Researcher: The target is a Txe/YoeB family addiction module toxin from Actinomycetota, possibly just one domain of it: MPALTSIFFTHQAIADLEYWGKHNPDRLVKIGQLIDDAMKNPRKGIGLPKPLKYSLEGLWSRRITLEHRLVYSFDKTTLNIIQARHHYEDL

The starting nanobody, numbered sequentially along the chain, is: QVQLAESGGGLVQPGGSLRLSCSASGGSAVILDDGWYRQAPGKQRELVASIFMFFDGKTNYADSVKGRFTISRDNVEKRVYLEMNNLKPEDTAVYYCNADSFRGEYWGQGTQVTVSS

This is the structural model for those sequences.
Amino acid sequence: MPALTSIFFTHQAIADLEYWGKHNPDRLVKIGQLIDDAMKNPRKGIGLPKPLKYSLEGLWSRRITLEHRLVYSFDKTTLNIIQARHHYEDL
Amino acid sequence: QVQLAESGGGLVQPGGSLRLSCSASGGSAVILDDGWYRQAPGKQRELVASIFMFFDGKTNYADSVKGRFTISRDNVEKRVYLEMNNLKPEDTAVYYCNADSFRGEYWGQGTQVTVSS
Repeated sequence: MPALTSIFFTHQAIADLEYWGKHNPDRLVKIGQLIDDAMKNPRKGIGLPKPLKYSLEGLWSRRITLEHRLVYSFDKTTLNIIQARHHYEDL
Repeated sequence: QVQLAESGGGLVQPGGSLRLSCSASGGSAVILDDGWYRQAPGKQRELVASIFMFFDGKTNYADSVKGRFTISRDNVEKRVYLEMNNLKPEDTAVYYCNADSFRGEYWGQGTQVTVSS
């Protein structure tokens, strides 16, 4: 199975995770589940994974809540967490 | 700033059990890796058990405690536990809770565990 073996976090992703840790730990738990599942298969699984288009091409999203998305990219070994708060269309 | 507090230490007879608890409070830090370390008099501090936030909560144990100790984590309540069974005199030490975060490493003050007849 071609599971990814490393996780990289952008500065924005770190800030988002710390926001959830402070303000809503249940959402941080959900985000951890989404990340672990994406490590197993970044293209399918929980959270309705989908590839993003246009200026965000090469990125993927999974749903945290109606208003919030986990946005990421990946290569053969590494999952790159880009952001974990807000909707990507707000960028 | 994360603050860690251990509890559950004490005196126990060989073959007995103890459950250590570590609570985390304060700050906005996200805890990525939790662990229990121990230090016996005259010895270096050694890793006892660790548990990751990721990789399905992957655990790691020192060979000397495998099968006897179990680490677990409650991410919502920010608590980490060490269930210690079949305790031996060589398990006597001060046990420290440790947490790694994006912003650095934190240590508890330690709790004494004494296994004696």

Modeller: All structures and binding effects here are computed, and none are measured.

Researcher: Would phenylalanine in place of Met53, in CDR2, hurt the binder's grip on the target?

Modeller: No, it is predicted to improve it. Methionine touches the target's Leu28, while the ring also reaches Gly32, as the binder's Phe54 now does. Glycine has no side chain, so it probably leaves room on this helix for a flat ring. This mutant becomes the parent.

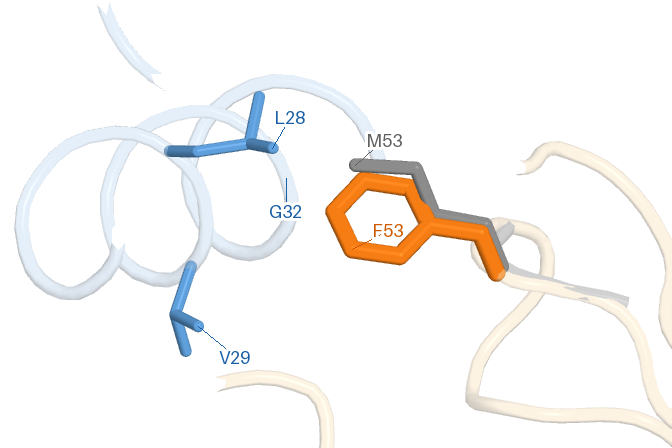
Phenylalanine in place of Met53 near the target's Leu28, Val29 and Gly32, with the old side chain gray, the new orange and target residues blue. Only one of the repeated predictions is pictured each time, with dashes for its possible hydrogen bonds; the text counts only contacts that most of the models share.

Researcher: Does binding get worse or better with histidine in place of Phe55, also in CDR2?

Modeller: Worse, by the prediction, so the parent stays. The backbone hydrogen bond to the target's Asp36 survives, and the binder's Phe54 picks up Asp36, but position 55 loses the target's Ile7. A polar ring probably suits that greasy neighbour less well.

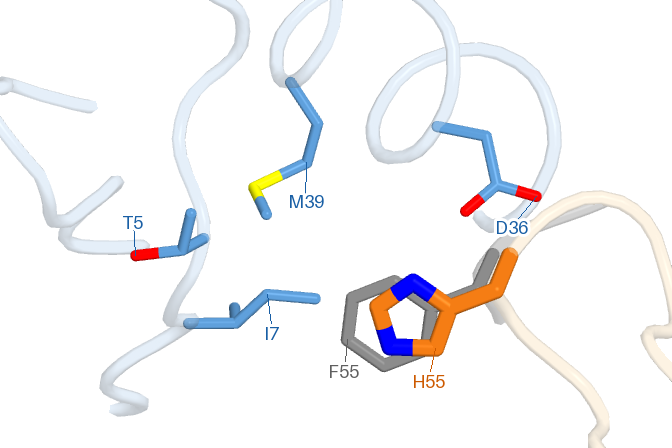
Histidine in place of Phe55, with the target's Thr5, Ile7, Asp36 and Met39.

Researcher: Is binding enhanced by tryptophan in place of Val30, in CDR1?

Modeller: No, predicted binding is diminished, and valine stays. Both residues touch the target's Leu17, Glu18 and Leu28, so the contacts don't explain the drop. The extra bulk finds no new partner.

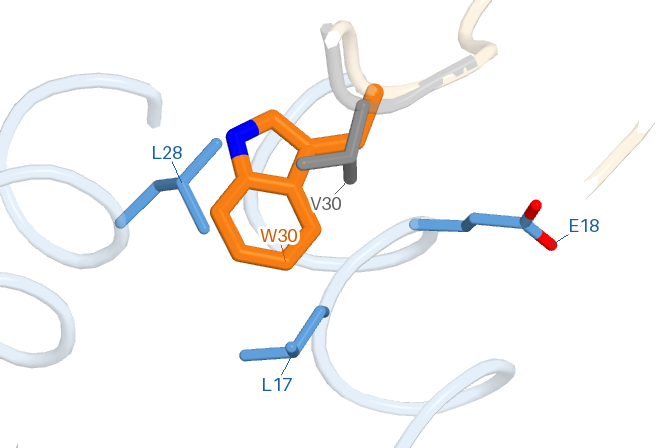
Tryptophan in place of Val30, with the target's Leu17, Glu18 and Leu28.

Researcher: How does leucine in place of Phe53 compare with the parent in affinity?

Modeller: It is predicted to fall far short. The ring lay against the target's Leu28 and Gly32, whereas this mutant has no reliable placement. Leucine is hydrophobic too, so shape seems to matter.

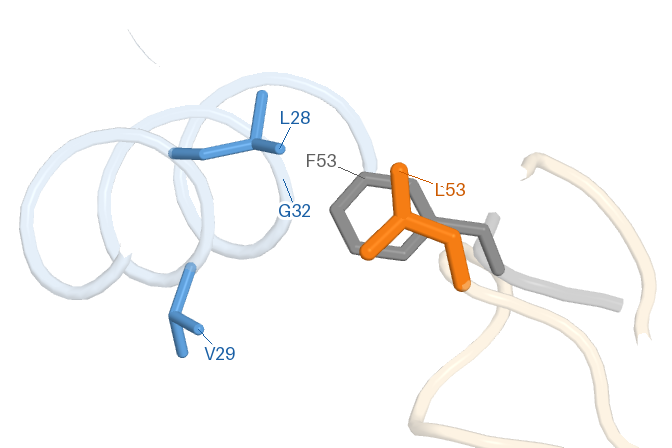
Leucine in place of Phe53, with the target's Leu28, Val29 and Gly32.

Researcher: Would leucine in place of Ser28, in CDR1, with phenylalanine in place of Asp56, in CDR2, hurt the grip?

Modeller: No, the pair should improve it in the model, and becomes the parent. The binder's Asp56 formed a salt bridge with the target's Lys40 but sat near its like-charged Asp36. Phenylalanine gives up the bridge, rests against Asp36 and keeps the backbone hydrogen bond to it. The binder's position 28 leaves the target's Lys22, while its Ala29 gains the target's Glu18. Relieving repulsion may help, but neither edit can be credited alone.

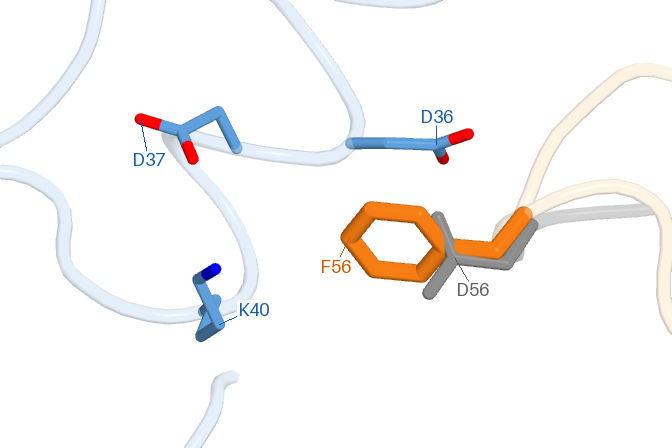
Phenylalanine in place of Asp56, with the target's Asp36, Asp37 and Lys40.

Researcher: Is binding worse or better with threonine in place of Phe102, in CDR3?

Modeller: Far worse, the prediction says. Phenylalanine covers the target's Phe9, Ile14 and Leu17, while threonine retains only Ile14 and hydrogen-bonds to Glu18. The binder's Leu28 gains the target's Lys22, but its Ala29 loses Glu18 and its framework Lys78 loses a hydrogen bond to the target's Gly21 backbone. A small polar group apparently cannot replace a ring on this hydrophobic patch.

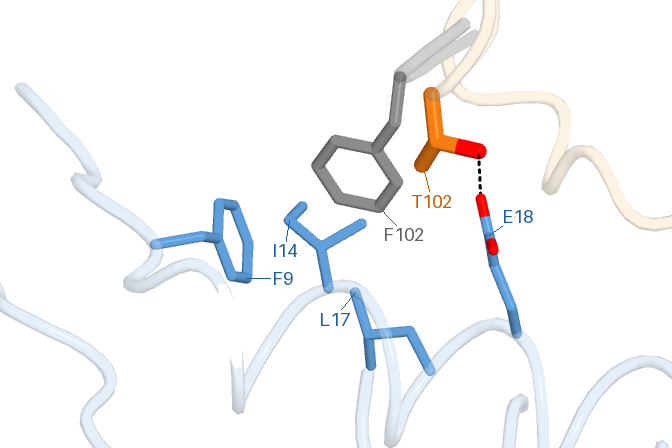
Threonine in place of Phe102, with the target's Phe9, Ile14, Leu17 and Glu18.

Researcher: Does histidine in place of Phe53 enhance binding?

Modeller: No, computed binding is greatly diminished, and the mutant cannot be positioned with confidence. Histidine is aromatic, but probably too small or polar to stand in for phenylalanine over the target's Leu28 and Gly32.

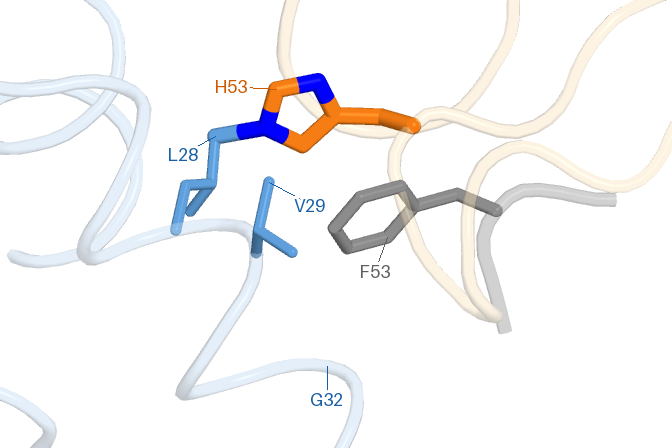
Histidine in place of Phe53, with the target's Leu28, Val29 and Gly32.

Researcher: How does the parent compare with a mutant carrying glycine in place of Phe56 and, in CDR3, glutamate in place of Asp100?

Modeller: Their predicted affinities match closely, and the parent is kept. Glycine loses the ring's contact with the target's Asp36 but preserves the backbone hydrogen bond, which suggests the ring is dispensable. Neither acid at 100 holds a lasting contact.

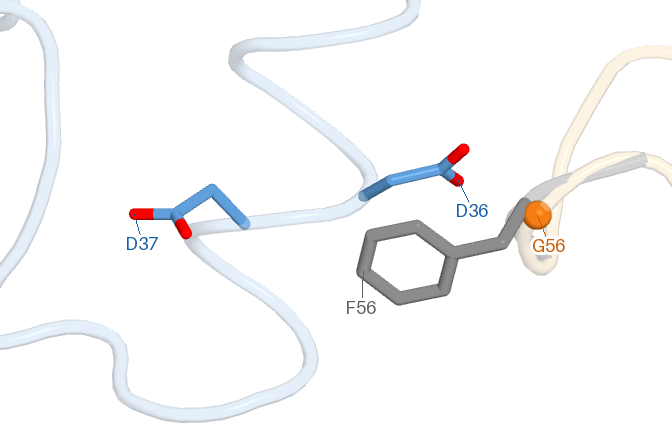
Glycine in place of Phe56, with the target's Asp36 and Asp37.

Researcher: Would leucine in place of Phe55, with asparagine in place of Phe56, hurt the grip?

Modeller: Yes, predicted binding weakens sharply, and no dependable complex emerges. In the parent, both backbones hydrogen-bond to the target's Asp36, with the rings against its Ile7 and Asp36. The earlier mutants make the loss of Phe55 the likelier cause, though this pair cannot settle it.

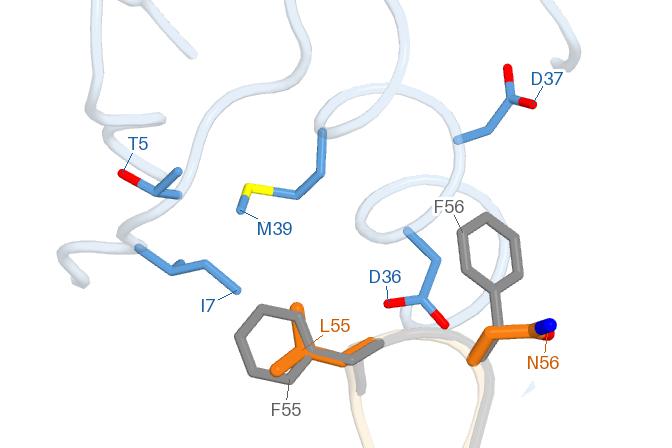
Leucine in place of Phe55 and asparagine in place of Phe56, with the target's Thr5, Ile7, Asp36, Asp37 and Met39.

Researcher: Worse or better with valine in place of Phe56 and leucine in place of Phe102?

Modeller: Much worse in the model, with no trustworthy binding arrangement. The edits remove the ring beside the target's Asp36 and the one over its Phe9, Ile14 and Leu17. Leucine may cover that patch poorly, but valine could also be responsible.

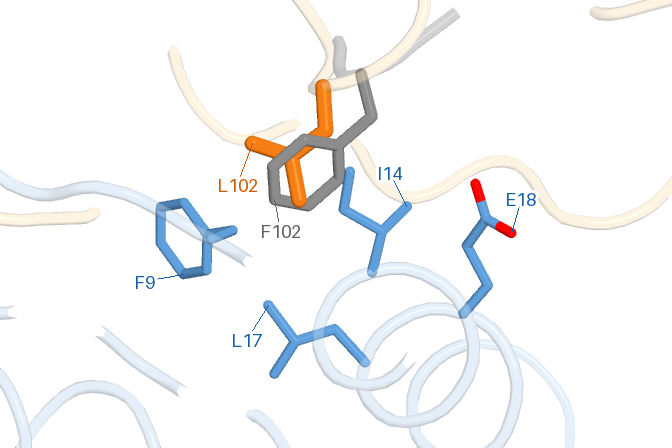
Leucine in place of Phe102, with the target's Phe9, Ile14, Leu17 and Glu18.

Researcher: Is binding enhanced by isoleucine in place of Phe53?

Modeller: No, it is predicted to be heavily diminished, and the binder's placement is uncertain. Like leucine, isoleucine is branched, and may fit the target's Leu28 and Gly32 less well than a flat ring or the original flexible methionine.

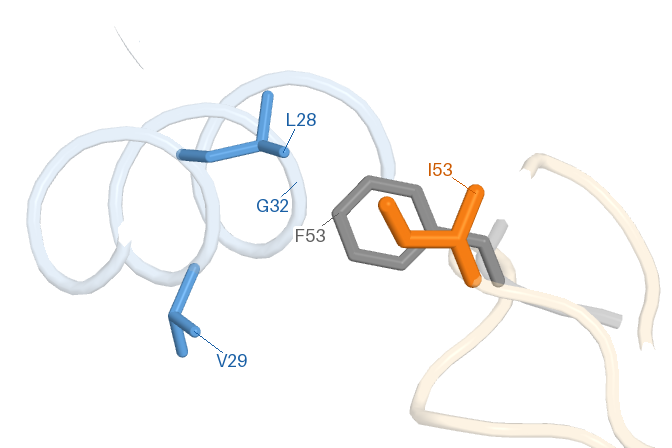
Isoleucine in place of Phe53, with the target's Leu28, Val29 and Gly32.

Researcher: How does proline in place of Phe53 compare with the parent?

Modeller: Its computed affinity falls far short, again without a credible pose. Proline probably lacks the reach to span the target's Leu28 and Gly32, and its constrained backbone may distort CDR2.

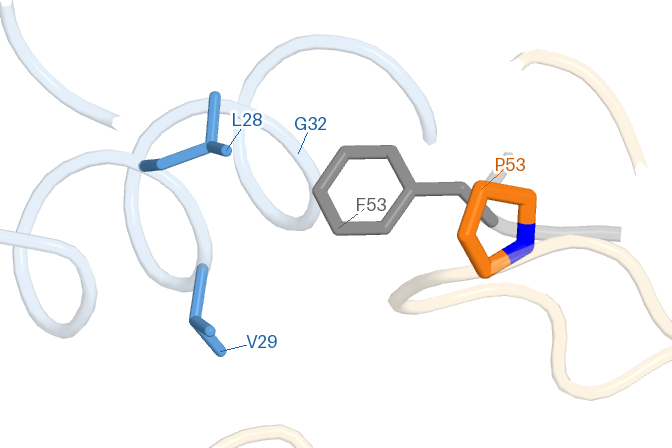
Proline in place of Phe53, laid onto the parent's pose, with the target's Leu28, Val29 and Gly32.

Researcher: Would aspartate in place of Ala29, in CDR1, with arginine in place of Phe102, hurt the grip?

Modeller: Yes, severely, according to the prediction, which finds no convincing complex. Aspartate would put an acid where alanine meets the target's Glu18, and arginine a charge where the ring covers its Phe9, Ile14 and Leu17. Either mismatch could be the cause.

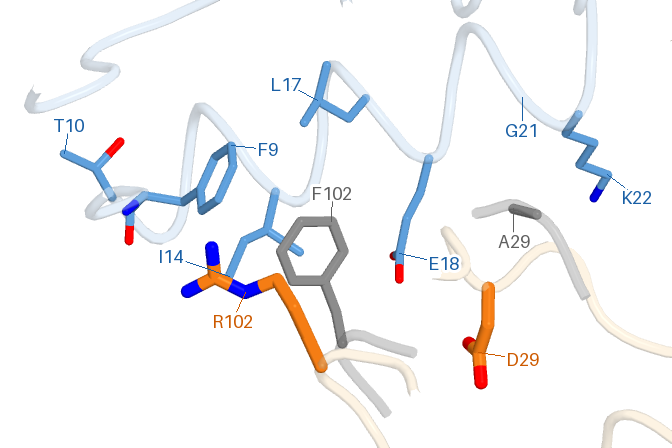
Arginine in place of Phe102 and aspartate in place of Ala29, laid onto the parent's pose, with the target's Phe9, Thr10, Ile14, Leu17, Glu18, Gly21 and Lys22.

Researcher: Does binding get worse or better with methionine in place of Phe52, in CDR2?

Modeller: Better, the model suggests, and this becomes the parent. Neither residue consistently touches the target, but the binder's Phe55 gains contact with the target's Met39. The effect is probably indirect, through how the loop sits.

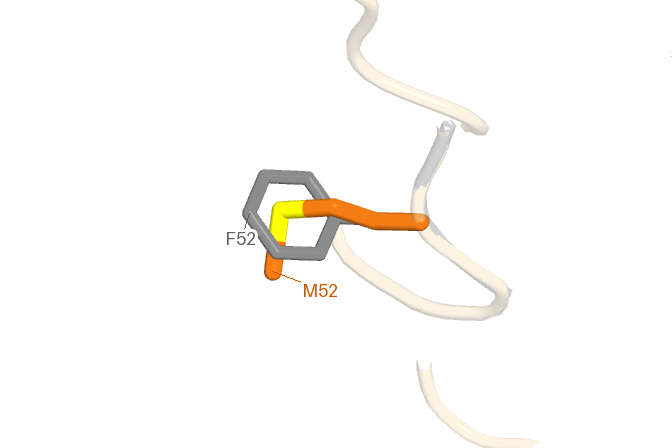
Methionine in place of Phe52, with no target residue close enough to draw.

Researcher: Is binding enhanced by tyrosine in place of Phe53, with lysine in place of Arg103, in CDR3?

Modeller: No, predicted binding is much diminished. Tyrosine trades nonpolar contact with the target's Leu28 and Gly32 for a hydrogen bond to that leucine's backbone. Lysine keeps arginine's salt bridge to the target's Glu18. That points toward the added hydroxyl, although the edits are not separated.

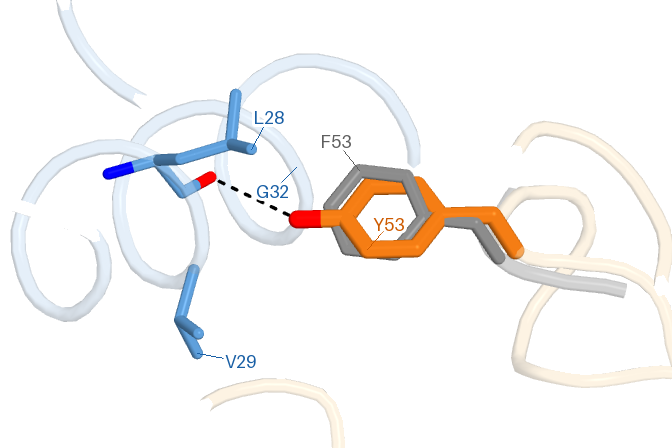
Tyrosine in place of Phe53, with the target's Leu28, Val29 and Gly32.

Researcher: How does serine in place of Phe54, in CDR2, compare with the parent?

Modeller: It falls far short in predicted affinity and has no well-defined position on the target. Phenylalanine spans the target's strand residues Ile7 and Phe9 and helix residues Gly32 and Ile35. Small, polar serine presumably leaves that hydrophobic surface uncovered.

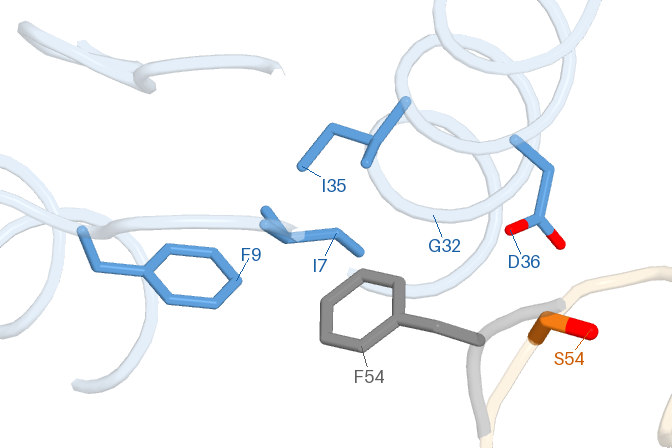
Serine in place of Phe54, laid onto the parent's pose, with the target's Ile7, Phe9, Gly32, Ile35 and Asp36.

Researcher: Would glutamate in place of Asp100, on its own, hurt the grip?

Modeller: No, binding is expected to hold steady, and aspartate stays. The charge is unchanged, and neither side chain engages the target persistently.

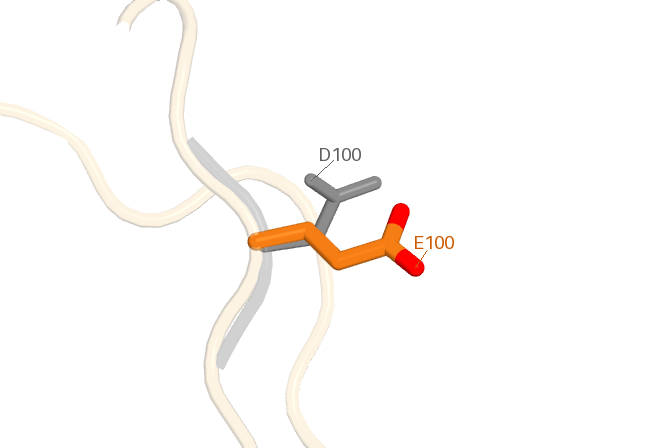
Glutamate in place of Asp100, with no target residue close enough to draw.

Researcher: Is binding worse or better with serine in place of Ala29 and tyrosine in place of Arg103?

Modeller: Most likely neither, on the prediction, so the parent stands. Serine keeps alanine's contact with the target's Glu18 and adds Gly21 and Lys22. Tyrosine gives up the salt bridge to Glu18 and lies against it and the target's Ile14. Gains and losses may cancel.

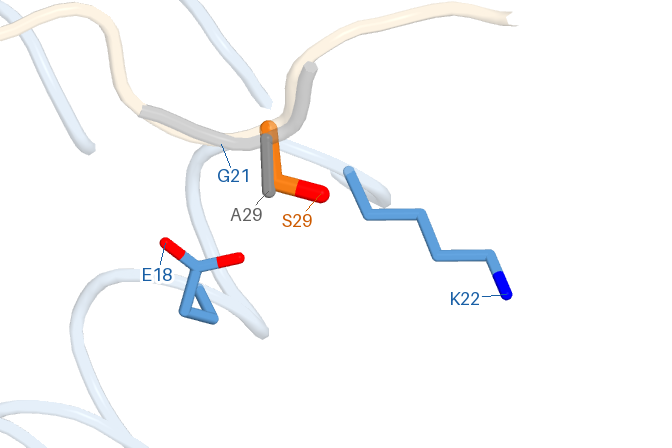
Serine in place of Ala29, with the target's Glu18, Gly21 and Lys22.

Researcher: Which design is best overall?

Modeller: The one with leucine in place of Ser28, methionine in place of Phe52, and phenylalanine in place of both Met53 and Asp56. It is predicted to bind far better than the start, with a confidently modelled interface: QVQLAESGGGLVQPGGSLRLSCSASGGLAVILDDGWYRQAPGKQRELVASIMFFFFGKTNYADSVKGRFTISRDNVEKRVYLEMNNLKPEDTAVYYCNADSFRGEYWGQGTQVTVSS

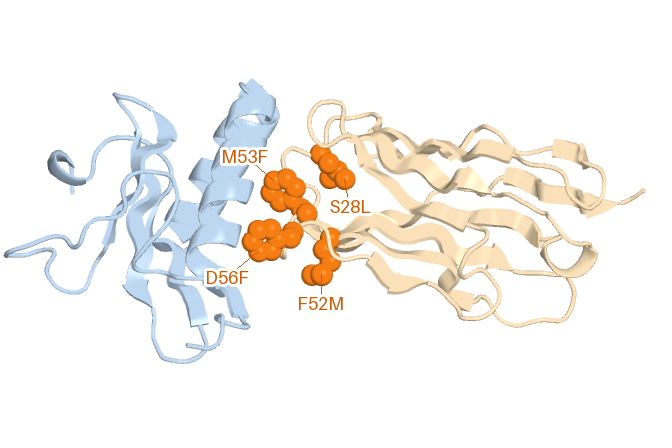
The final complex, with the target pale blue, the binder pale orange and side chains that differ from the start as orange spheres.

Researcher: What does this target want from a binder?

Modeller: The predictions favor phenylalanines on its nonpolar surface. The binder's Phe53 covers the target's Leu28 and Gly32, and Phe54 covers Ile7, Phe9, Gly32 and Ile35. Phe55 meets the target's Thr5, Ile7 and Met39, and Phe102 its Phe9, Ile14 and Leu17.

Around these, they favor valine over tryptophan at the binder's position 30, and methionine over phenylalanine at 52. The best design also keeps backbone hydrogen bonds from 55 and 56 to the target's Asp36, with no acid at 56, and a hydrogen bond from Lys78 to the target's Gly21. Position 100 accepts either acid, and Arg103's salt bridge appears replaceable, at least alongside serine at 29.

They argue against small or polar replacements for the rings at 53, 54, 55 and 102. At 53, neither hydrophobicity nor aromaticity is enough, so avoid leucine, isoleucine, proline, histidine and probably tyrosine there.